# Reading a nanobody interface, swap by swap

The surface this nanobody covers combines exposed strands with a neighbouring stretch of loop and helix rich in proline and aromatic residues. It belongs to a phosphomevalonate dehydratase large subunit-like domain-containing protein from Clostridium symbiosum. All structures and binding effects here are predicted by computer, not measured in a laboratory.

Target: MITDKDLQDTRERLCNEPGTIDFAMFGCPHITIRQVGIIAKVCEGRKFKVDTWLLTSSLTRELADRMGYLSIIQRAGGHIIADTCIDVPPCWKPYYGSVGVTDSPKCAYYNEIRGIKFLIRPLEEAVEAAISGKVVK

Starting nanobody: QVQLVESGGGLVQAGGSLRLSCAASGFLFSDALTAWYRQAPGKEREWVAAILVIHGELKYADSVKGRFTISRDNAKNTVYLQMNSLKPEDTAVYYCYVLLDGEYWGQGTQVTVSA

Structure prediction before any mutation:
Amino acid sequence: MITDKDLQDTRERLCNEPGTIDFAMFGCPHITIRQVGIIAKVCEGRKFKVDTWLLTSSLTRELADRMGYLSIIQRAGGHIIADTCIDVPPCWKPYYGSVGVTDSPKCAYYNEIRGIKFLIRPLEEAVEAAISGKVVK
Amino acid sequence: QVQLVESGGGLVQAGGSLRLSCAASGFLFSDALTAWYRQAPGKEREWVAAILVIHGELKYADSVKGRFTISRDNAKNTVYLQMNSLKPEDTAVYYCYVLLDGEYWGQGTQVTVSA
């Protein structure tokens, strides 16, 4: 079981490191409609420079569609995928050995053993990193 | 409706080559993560190769690097797996895979490599 100390240790290691990234992941746990809306607001009229994946429930994805967030994110080149987690191989295997960005210490912690190094930033900064292709200080 | 149709499997001698194709309808491969997986009898399905989305970066499992090449023809909306220097351990059902708004799997095509 992952503990609060494990999450804090992971956050401390990865929150200050800058660098280029290969992809972005927003999930683990599934993100809410409020988080989807924030991502849509940041990326509207812009393009992601890296593969960008949002993981939600089916209901949240349907609501994002109805609210227009889905189309905004799709036009930016991102994806909302329902009812999956980064823990569920095999779909994420192509990203093993890569550097990612996320706002989730859980996402970063669970994927360290898969050889994915997730740099961690607050949500809006992580979305900016997905657009620029790098995490800055 | 998303559909994936693999073709190109068959029987080949060790050291030979095959080219697998995956034709898609209902979406553009250029919008999706595309991959090939394979499953040998009694084993778990394993990842073989992928084309990532934004930059189209090509990724390969260590067991096939230098022997297999994944490619995409956007005009034909078709993804290929060129398999060279085939070995008996490459014998498996090969599946086309797409990650877009969900996971999509083809029906599979059998590749059998005889000694």
């Amino acid at each position: 079981m992952i503990t609060d100390k494990d999450l804090q240790d992971t956050r401390e290691r990865l929150c200050n490191e800058p660098g280029t990234i290969d992809f972005a992941m927003f999930g683990c746990p599934h993100i809410t409609i409020r988080q989807v809306g924030i991502i849509a607001k940041v990326c509207e009229g812009r393009k992601f420079k890296v593969d960008t994946w949002l993981l939600t429930s089916s209901l949240t994805r349907e609501l994002a569609d109805r609210m227009g967030y889905l189309s905004i994110i799709q036009r930016a080149g991102g994806h909302i995928i329902a009812d999956t987690c980064i823990d569920v191989p095999p779909c994420w295997k192509p990203y093993y050995g890569s550097v990612g960005v996320t706002d989730s210490p859980k996402c970063a912690y669970y994927n360290e053993i898969r050889g994915i190094k997730f740099l961690i930033r607050p949500l809006e900064e992580a979305v900016e990193a997905a657009i620029s292709g790098k995490v800055v200080k | 409706q998303v559909q994936l149709v693999e073709s190109g499997g068959g029987l080949v001698q060790a050291g030979g080559s095959l080219r697998l194709s995956c034709a898609a309808s209902g979406f553009l491969f250029s919008d999706a993560l595309t991959a090939w997986y394979r499953q040998a009898p009694g084993k778990e399905r394993e990842w073989v190769a992928a084309i990532l989305v934004i930059h189209g970066e090509l990724k390969y499992a260590d067991s096939v690097k230098g022997r297999f090449t994944i490619s995409r023809d956007n005009a034909k909306n078709t993804v290929y797996l060129q398999m060279n220097s085939l070995k008996p351990e490459d014998t498996a059902v090969y599946y086309c895979y797409v990650l877009l708004d969900g996971e999509y799997w083809g029906q599979g095509t059998q590749v059998t490599v005889s000694a």

Numbering runs sequentially along each chain, without an antibody numbering scheme. Initially, the binder's CDR2 loop lies along target residues Lys49 to Asp51, CDR1 reaches target Trp53, Pro94 and Tyr95, and CDR3 meets target Ile81, Cys91 and Trp92. Every swap is in the binder and is made on the best design so far.

## Round 1: Leu33Glu

With Leu33Glu, predicted binding deteriorates sharply. Leu33, in CDR1, rests against target Trp53, Pro94 and Tyr95, whereas the variant has no reliable docked position. Burying a charge among these rings is probably costly, so leucine stays.

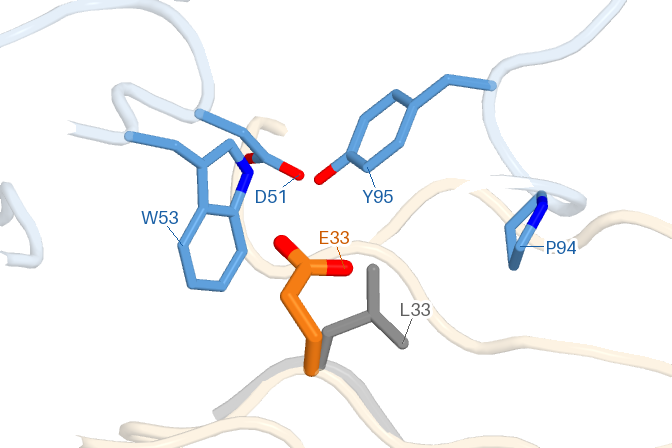
Leu33Glu overlaid on the earlier pose (old side chain gray, new orange), with target Asp51, Trp53, Pro94 and Tyr95 in blue. Dashes in these pictures mark polar contacts in a single prediction; the text counts only contacts that most of the models share.

## Round 2: His55Arg/Glu103His

The His55Arg/Glu103His variant is predicted to bind more strongly than the starting design. Arg55 preserves the CDR2 hydrogen bond to the backbone of target Lys49. In CDR3, His103 keeps glutamate's contact with target Cys91 and adds packing and a hydrogen bond to target Thr84. That may explain the gain, but neither swap is tested alone. Both carry forward.

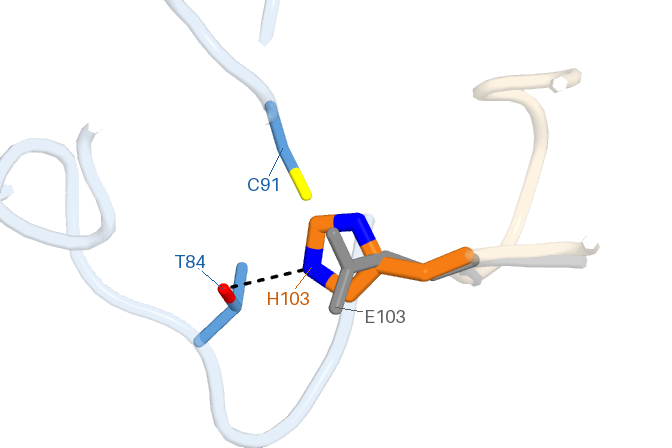
Glu103His beside target Thr84 and Cys91.

## Round 3: Leu33Tyr/Ala50Tyr/Ile54Val

Modelled engagement with the target likely fades greatly with Leu33Tyr/Ala50Tyr/Ile54Val, and no dependable pose emerges. Binder Leu33 and Ala50 both touch target Pro94, so tyrosines may crowd it, while valine shortens the side chain lying against target Lys49, Val50 and Gly77. The causes cannot be separated, and the swaps are dropped.

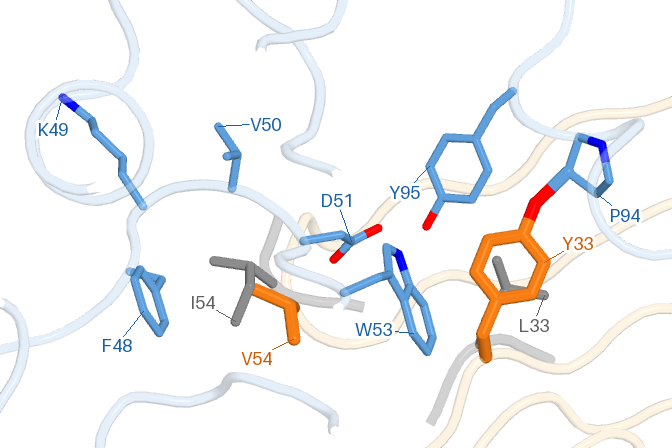
Ile54Val and Leu33Tyr with target Lys49, Val50, Trp53, Pro94 and Tyr95.

## Round 4: Leu52Met

Leu52Met is predicted to benefit binding. In CDR2, leucine touches target Tyr95, while methionine also reaches target Pro94, and binder Lys59 gains a hydrogen bond to that proline's backbone. A longer, flexible side chain seems to fit these rings better. This becomes the best design so far.

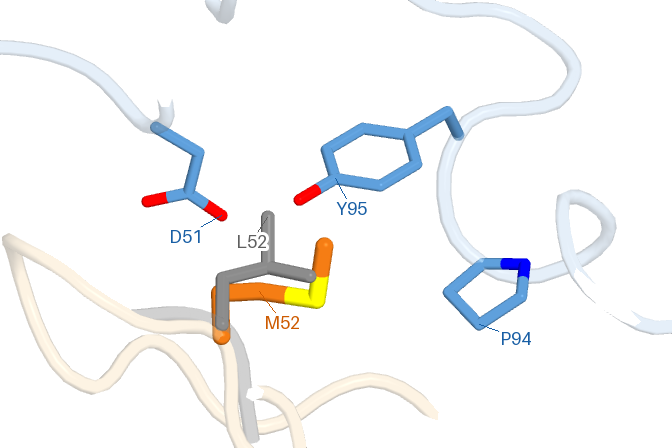
Leu52Met near target Asp51, Pro94 and Tyr95.

## Round 5: Asp31His/Leu33Met/Arg55Glu

With Asp31His/Leu33Met/Arg55Glu, computed binding deteriorates. His31 retains the backbone hydrogen bond to target His79, but Met33 loses target Tyr95, and Glu55 gives up the bond to target Lys49 without finding another steady partner. Either loss could matter, and none of the swaps is kept.

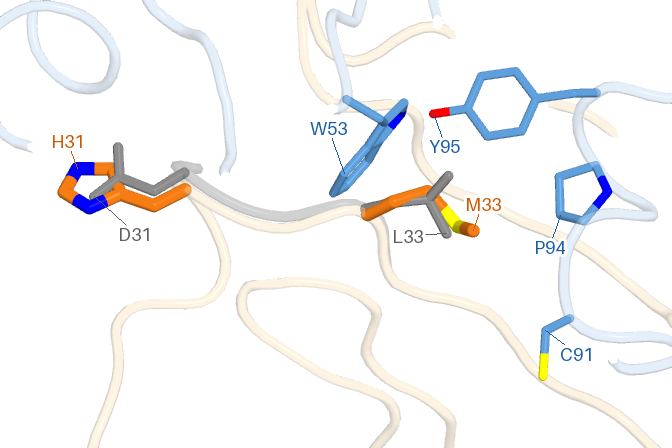
Leu33Met and Asp31His with target Trp53, Cys91, Pro94 and Tyr95.

## Round 6: Ile54Tyr/Leu100Gly/Gly102Ile

Predicted binding for Ile54Tyr/Leu100Gly/Gly102Ile is far weaker than for the best design so far. Tyr54 loses target Gly77, while CDR3 positions 100 and 102 only graze the target before and after. Binder Asp101 gains a salt bridge to target Arg61, but Arg55 and His103 lose their hydrogen bonds. Moving a glycine may reshape CDR3, though no swap is isolated. The set is discarded.

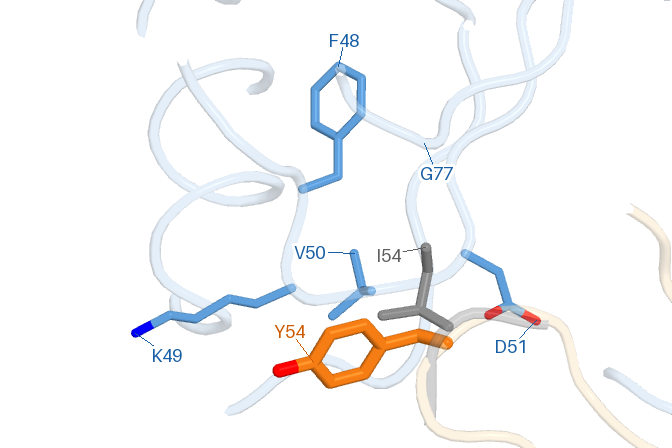
Ile54Tyr beside target Lys49, Val50, Asp51 and Gly77.

## Round 7: Leu99Phe

The Leu99Phe variant's computed engagement likely falls steeply. Leu99, in CDR3, nestles against target Trp53, Ile81 and Trp92, and phenylalanine keeps them all while adding target Thr84. The contacts do not explain the loss, although a rigid ring may fit poorly here. Leucine remains.

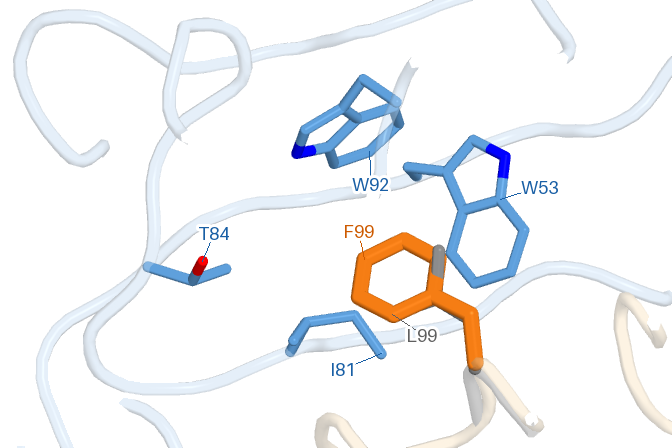
Leu99Phe among target Trp53, Ile81, Thr84 and Trp92.

## Round 8: Leu33Ser

Leu33Ser is predicted to be very detrimental to binding and is set aside. Serine still touches target Trp53 but loses leucine's contacts with target Pro94 and Tyr95. Together with the glutamate result, this suggests the site needs a nonpolar side chain large enough to cover those rings.

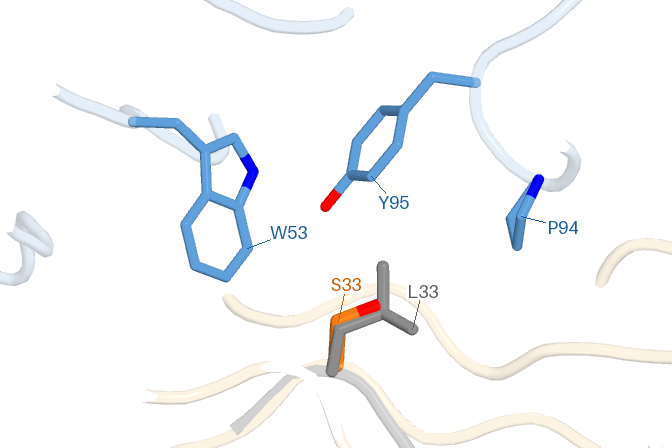
Leu33Ser facing target Trp53, Pro94 and Tyr95.

## Round 9: Ala32Val/Leu99Arg

With Ala32Val/Leu99Arg, predicted binding deteriorates severely, and the binder cannot be placed with confidence. Ala32, in CDR1, has no stable target contact to lose. Arginine replacing leucine among target Trp53, Ile81 and Trp92 is the likelier cause, but valine could also disturb its loop. Neither is retained.

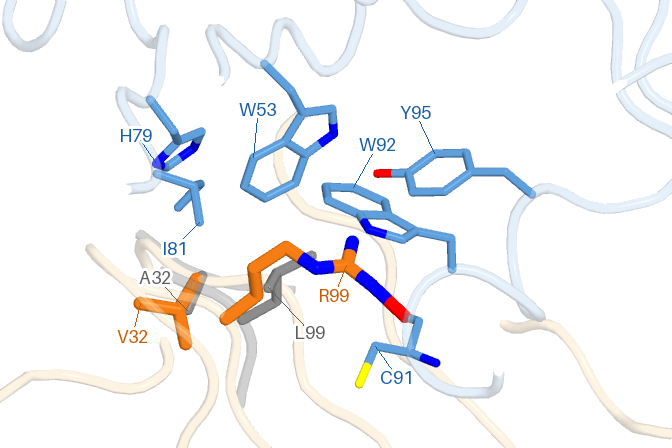
Leu99Arg and Ala32Val with target Trp53, His79, Ile81 and Trp92.

## Round 10: Lys59Val

Lys59Val is expected to bind more weakly than the best design so far. Lysine, in CDR2, hydrogen-bonds to target Ser98 and the backbone of target Pro94, whereas valine's short, nonpolar side chain only brushes that proline. Binder Arg55 also trades its bond to target Lys49 for a salt bridge with target Asp22, apparently without compensating. Lysine stays.

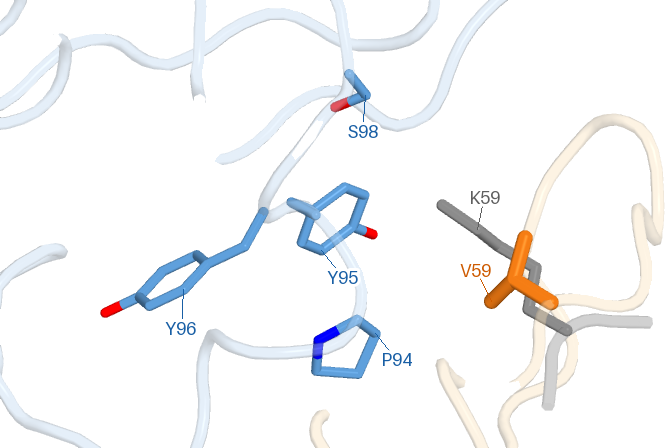
Lys59Val near target Pro94, Tyr95, Tyr96 and Ser98.

## Round 11: Phe29Val/Val53Ile/Ile54Thr

Modelled engagement likely intensifies with Phe29Val/Val53Ile/Ile54Thr. Position 29, in CDR1, has no steady target contact either way, and Ile53 keeps valine's partners, target Asp51, Trp53 and His79. Thr54 loses target Gly77 but adds hydrogen bonds to target Asp51 and the backbone of target Val50, as its hydroxyl allows. This round cannot assign credit, and all three swaps carry forward.

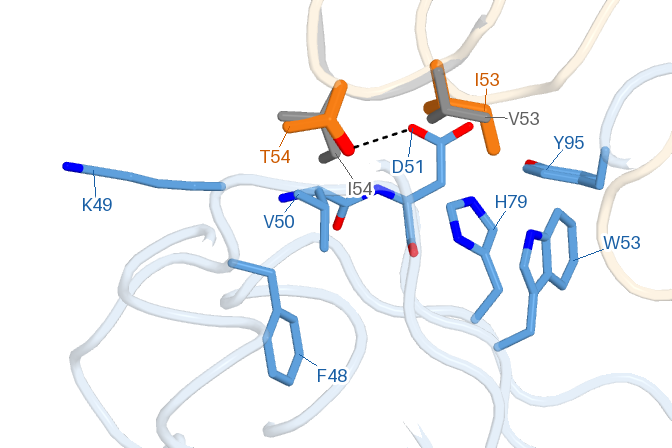
Ile54Thr and Val53Ile with target Val50, Asp51, Trp53 and His79.

## Round 12: Thr54Ile

Thr54Ile is predicted to be neutral for binding. Isoleucine gives up threonine's extra hydrogen bonds, regains target Gly77 and preserves the backbone bond to target Asp51. The previous gain therefore probably owes more to binder Val29, Ile53 or both than to those extra bonds. Threonine stays in place.

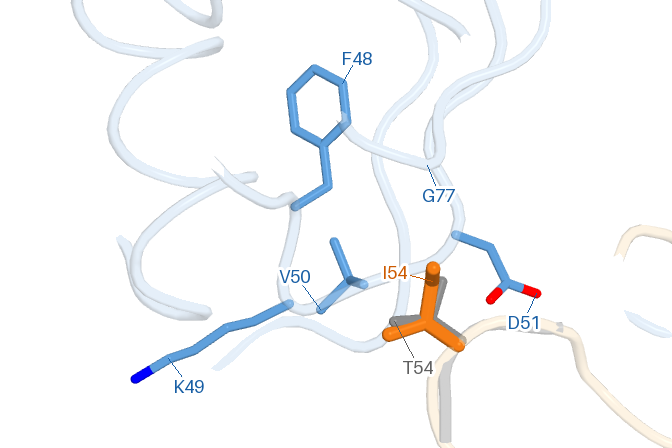
Thr54Ile beside target Lys49, Val50, Asp51 and Gly77.

## Round 13: Leu100Phe

With Leu100Phe, computed binding is essentially unchanged. Both side chains merely skim target Trp53, His79 and Ile81, so the ring probably finds little to grip. The swap is not adopted.

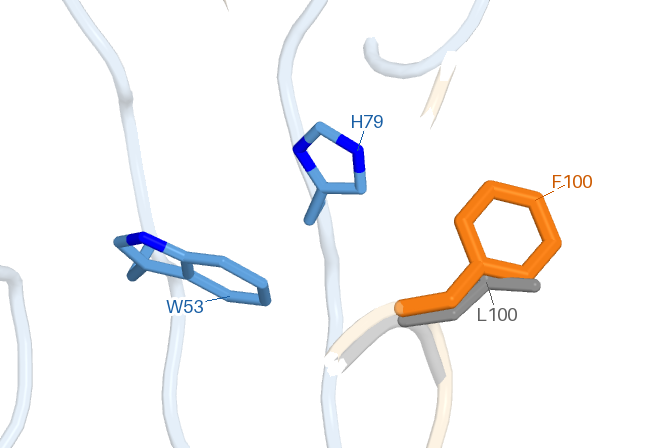
Leu100Phe near target Trp53 and His79.

## Round 14: Met52Pro/Ile53Pro

Predicted binding for Met52Pro/Ile53Pro is much weaker than for the best design so far. Pro52 loses target Pro94 and Tyr95. Pro53 keeps its packing but loses the backbone hydrogen bond to target Asp51, consistent with proline lacking an amide hydrogen. Binder Thr54 and Arg55 also lose contacts, suggesting a distorted CDR2. The pair is dropped.

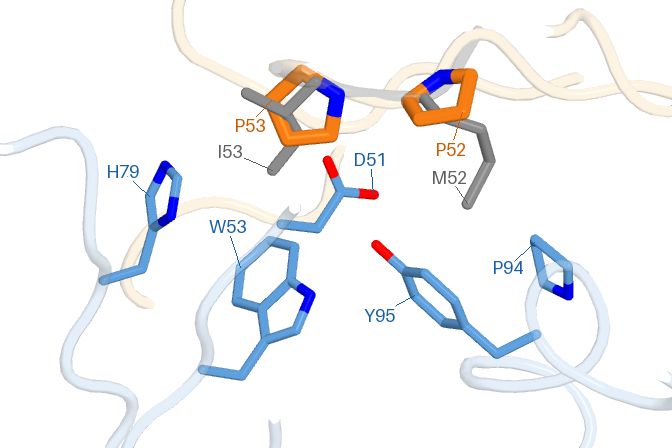
Ile53Pro and Met52Pro with target Asp51, Trp53, His79, Pro94 and Tyr95.

## Round 15: Leu100Met

The Leu100Met variant's modelled engagement likely holds steady. Like leucine, methionine makes only glancing contact with target Trp53, His79 and Ile81, so its flexibility seems to offer nothing. Leucine is retained.

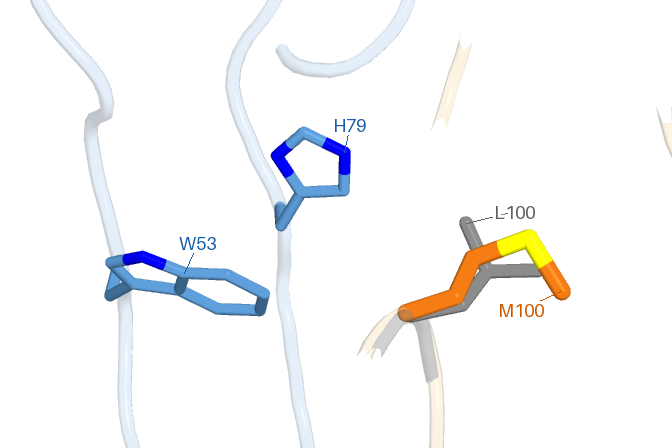
Leu100Met near target Trp53 and His79.

## Round 16: Leu100Lys

Leu100Lys is predicted to be roughly neutral, even though binder Asp31 and Arg55 lose their hydrogen bonds to the target. Lysine only grazes target Trp53, His79 and Ile81, much as leucine does, so its charge can presumably stay in water. The swap is not carried forward.

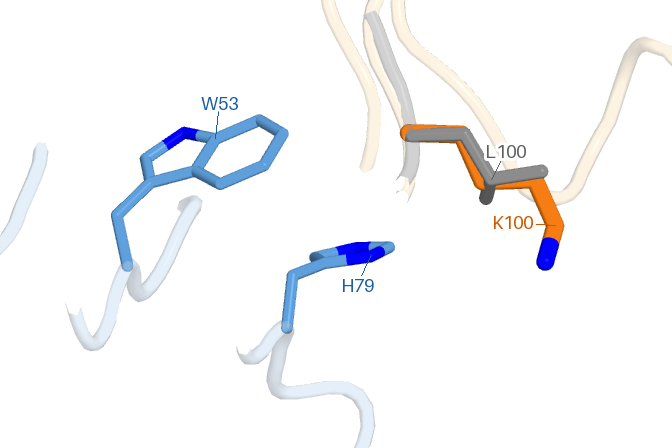
Leu100Lys near target Trp53 and His79.

## Round 17: Ile53Gln/Leu99Glu/His103Trp

With Ile53Gln/Leu99Glu/His103Trp, predicted binding drops sharply. Gln53 gains a hydrogen bond to the backbone of target Gly77 but loses target Trp53. Glu99 loses target Ile81 and brings charge into a nonpolar site. Trp103 loses target Trp92 and the hydrogen bond to target Thr84. Any of these could contribute, and all are discarded.

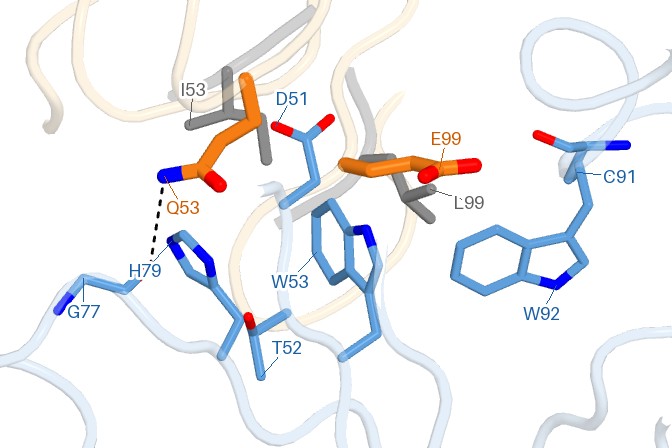
Ile53Gln and Leu99Glu with target Asp51, Trp53, Gly77, His79 and Trp92.

## Round 18: Met52Ile

Met52Ile is expected to bind more weakly than the best design so far, so methionine stays. Isoleucine touches target Tyr95 but loses target Pro94, just the contact leucine lacked. Reach seems to matter here as well as nonpolar character.

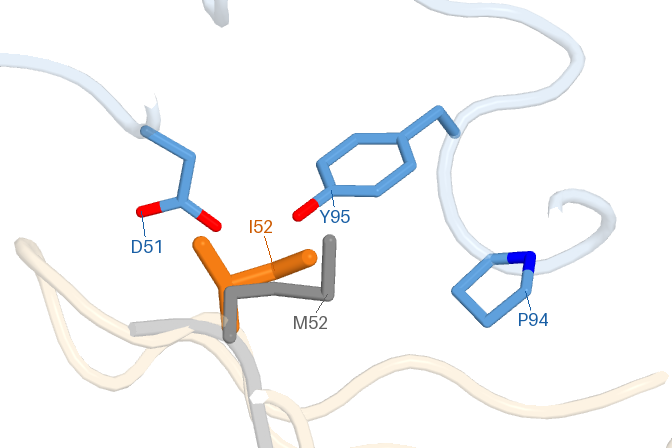
Met52Ile near target Asp51, Pro94 and Tyr95.

## What this target wants from a binder

The best design overall comes from round 11 and carries Phe29Val/Leu52Met/Val53Ile/Ile54Thr/His55Arg/Glu103His. Its modelled interface is confident, and its predicted binding is far better than that of the starting design.

Final nanobody: QVQLVESGGGLVQAGGSLRLSCAASGFLVSDALTAWYRQAPGKEREWVAAIMITRGELKYADSVKGRFTISRDNAKNTVYLQMNSLKPEDTAVYYCYVLLDGHYWGQGTQVTVSA

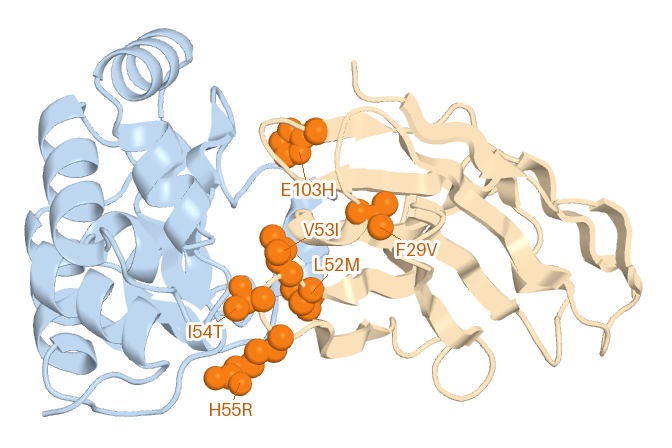
The final complex, with the target pale blue, the binder pale orange and side chains that differ from the start as orange spheres.

The predictions favor closely fitted nonpolar side chains at the centre: binder Leu33 and Met52 against target Pro94 and Tyr95, and binder Leu99 against target Trp53, Ile81 and Trp92. Framework residues Tyr37 and Trp47 add contacts with target Pro90 and Pro94, respectively, though neither is varied.

Around this centre, they favor a CDR2 backbone able to hydrogen-bond to target Asp51, with isoleucine at binder position 53 and threonine or isoleucine at 54. Binder Lys59 supplies a long donor to the backbone of target Pro94. Arg55 and His103, supported only as a pair, bond to target Lys49 and Thr84. Binder position 100 accepts aliphatic, aromatic or positively charged side chains.

The predictions argue against charged or small polar residues at binder position 33, phenylalanine and probably charge at 99, shorter branched side chains at 52, and paired prolines at 52 and 53. They favor fit over added contacts, since a new salt bridge or hydrogen bond often accompanies weaker computed binding when established contacts are lost.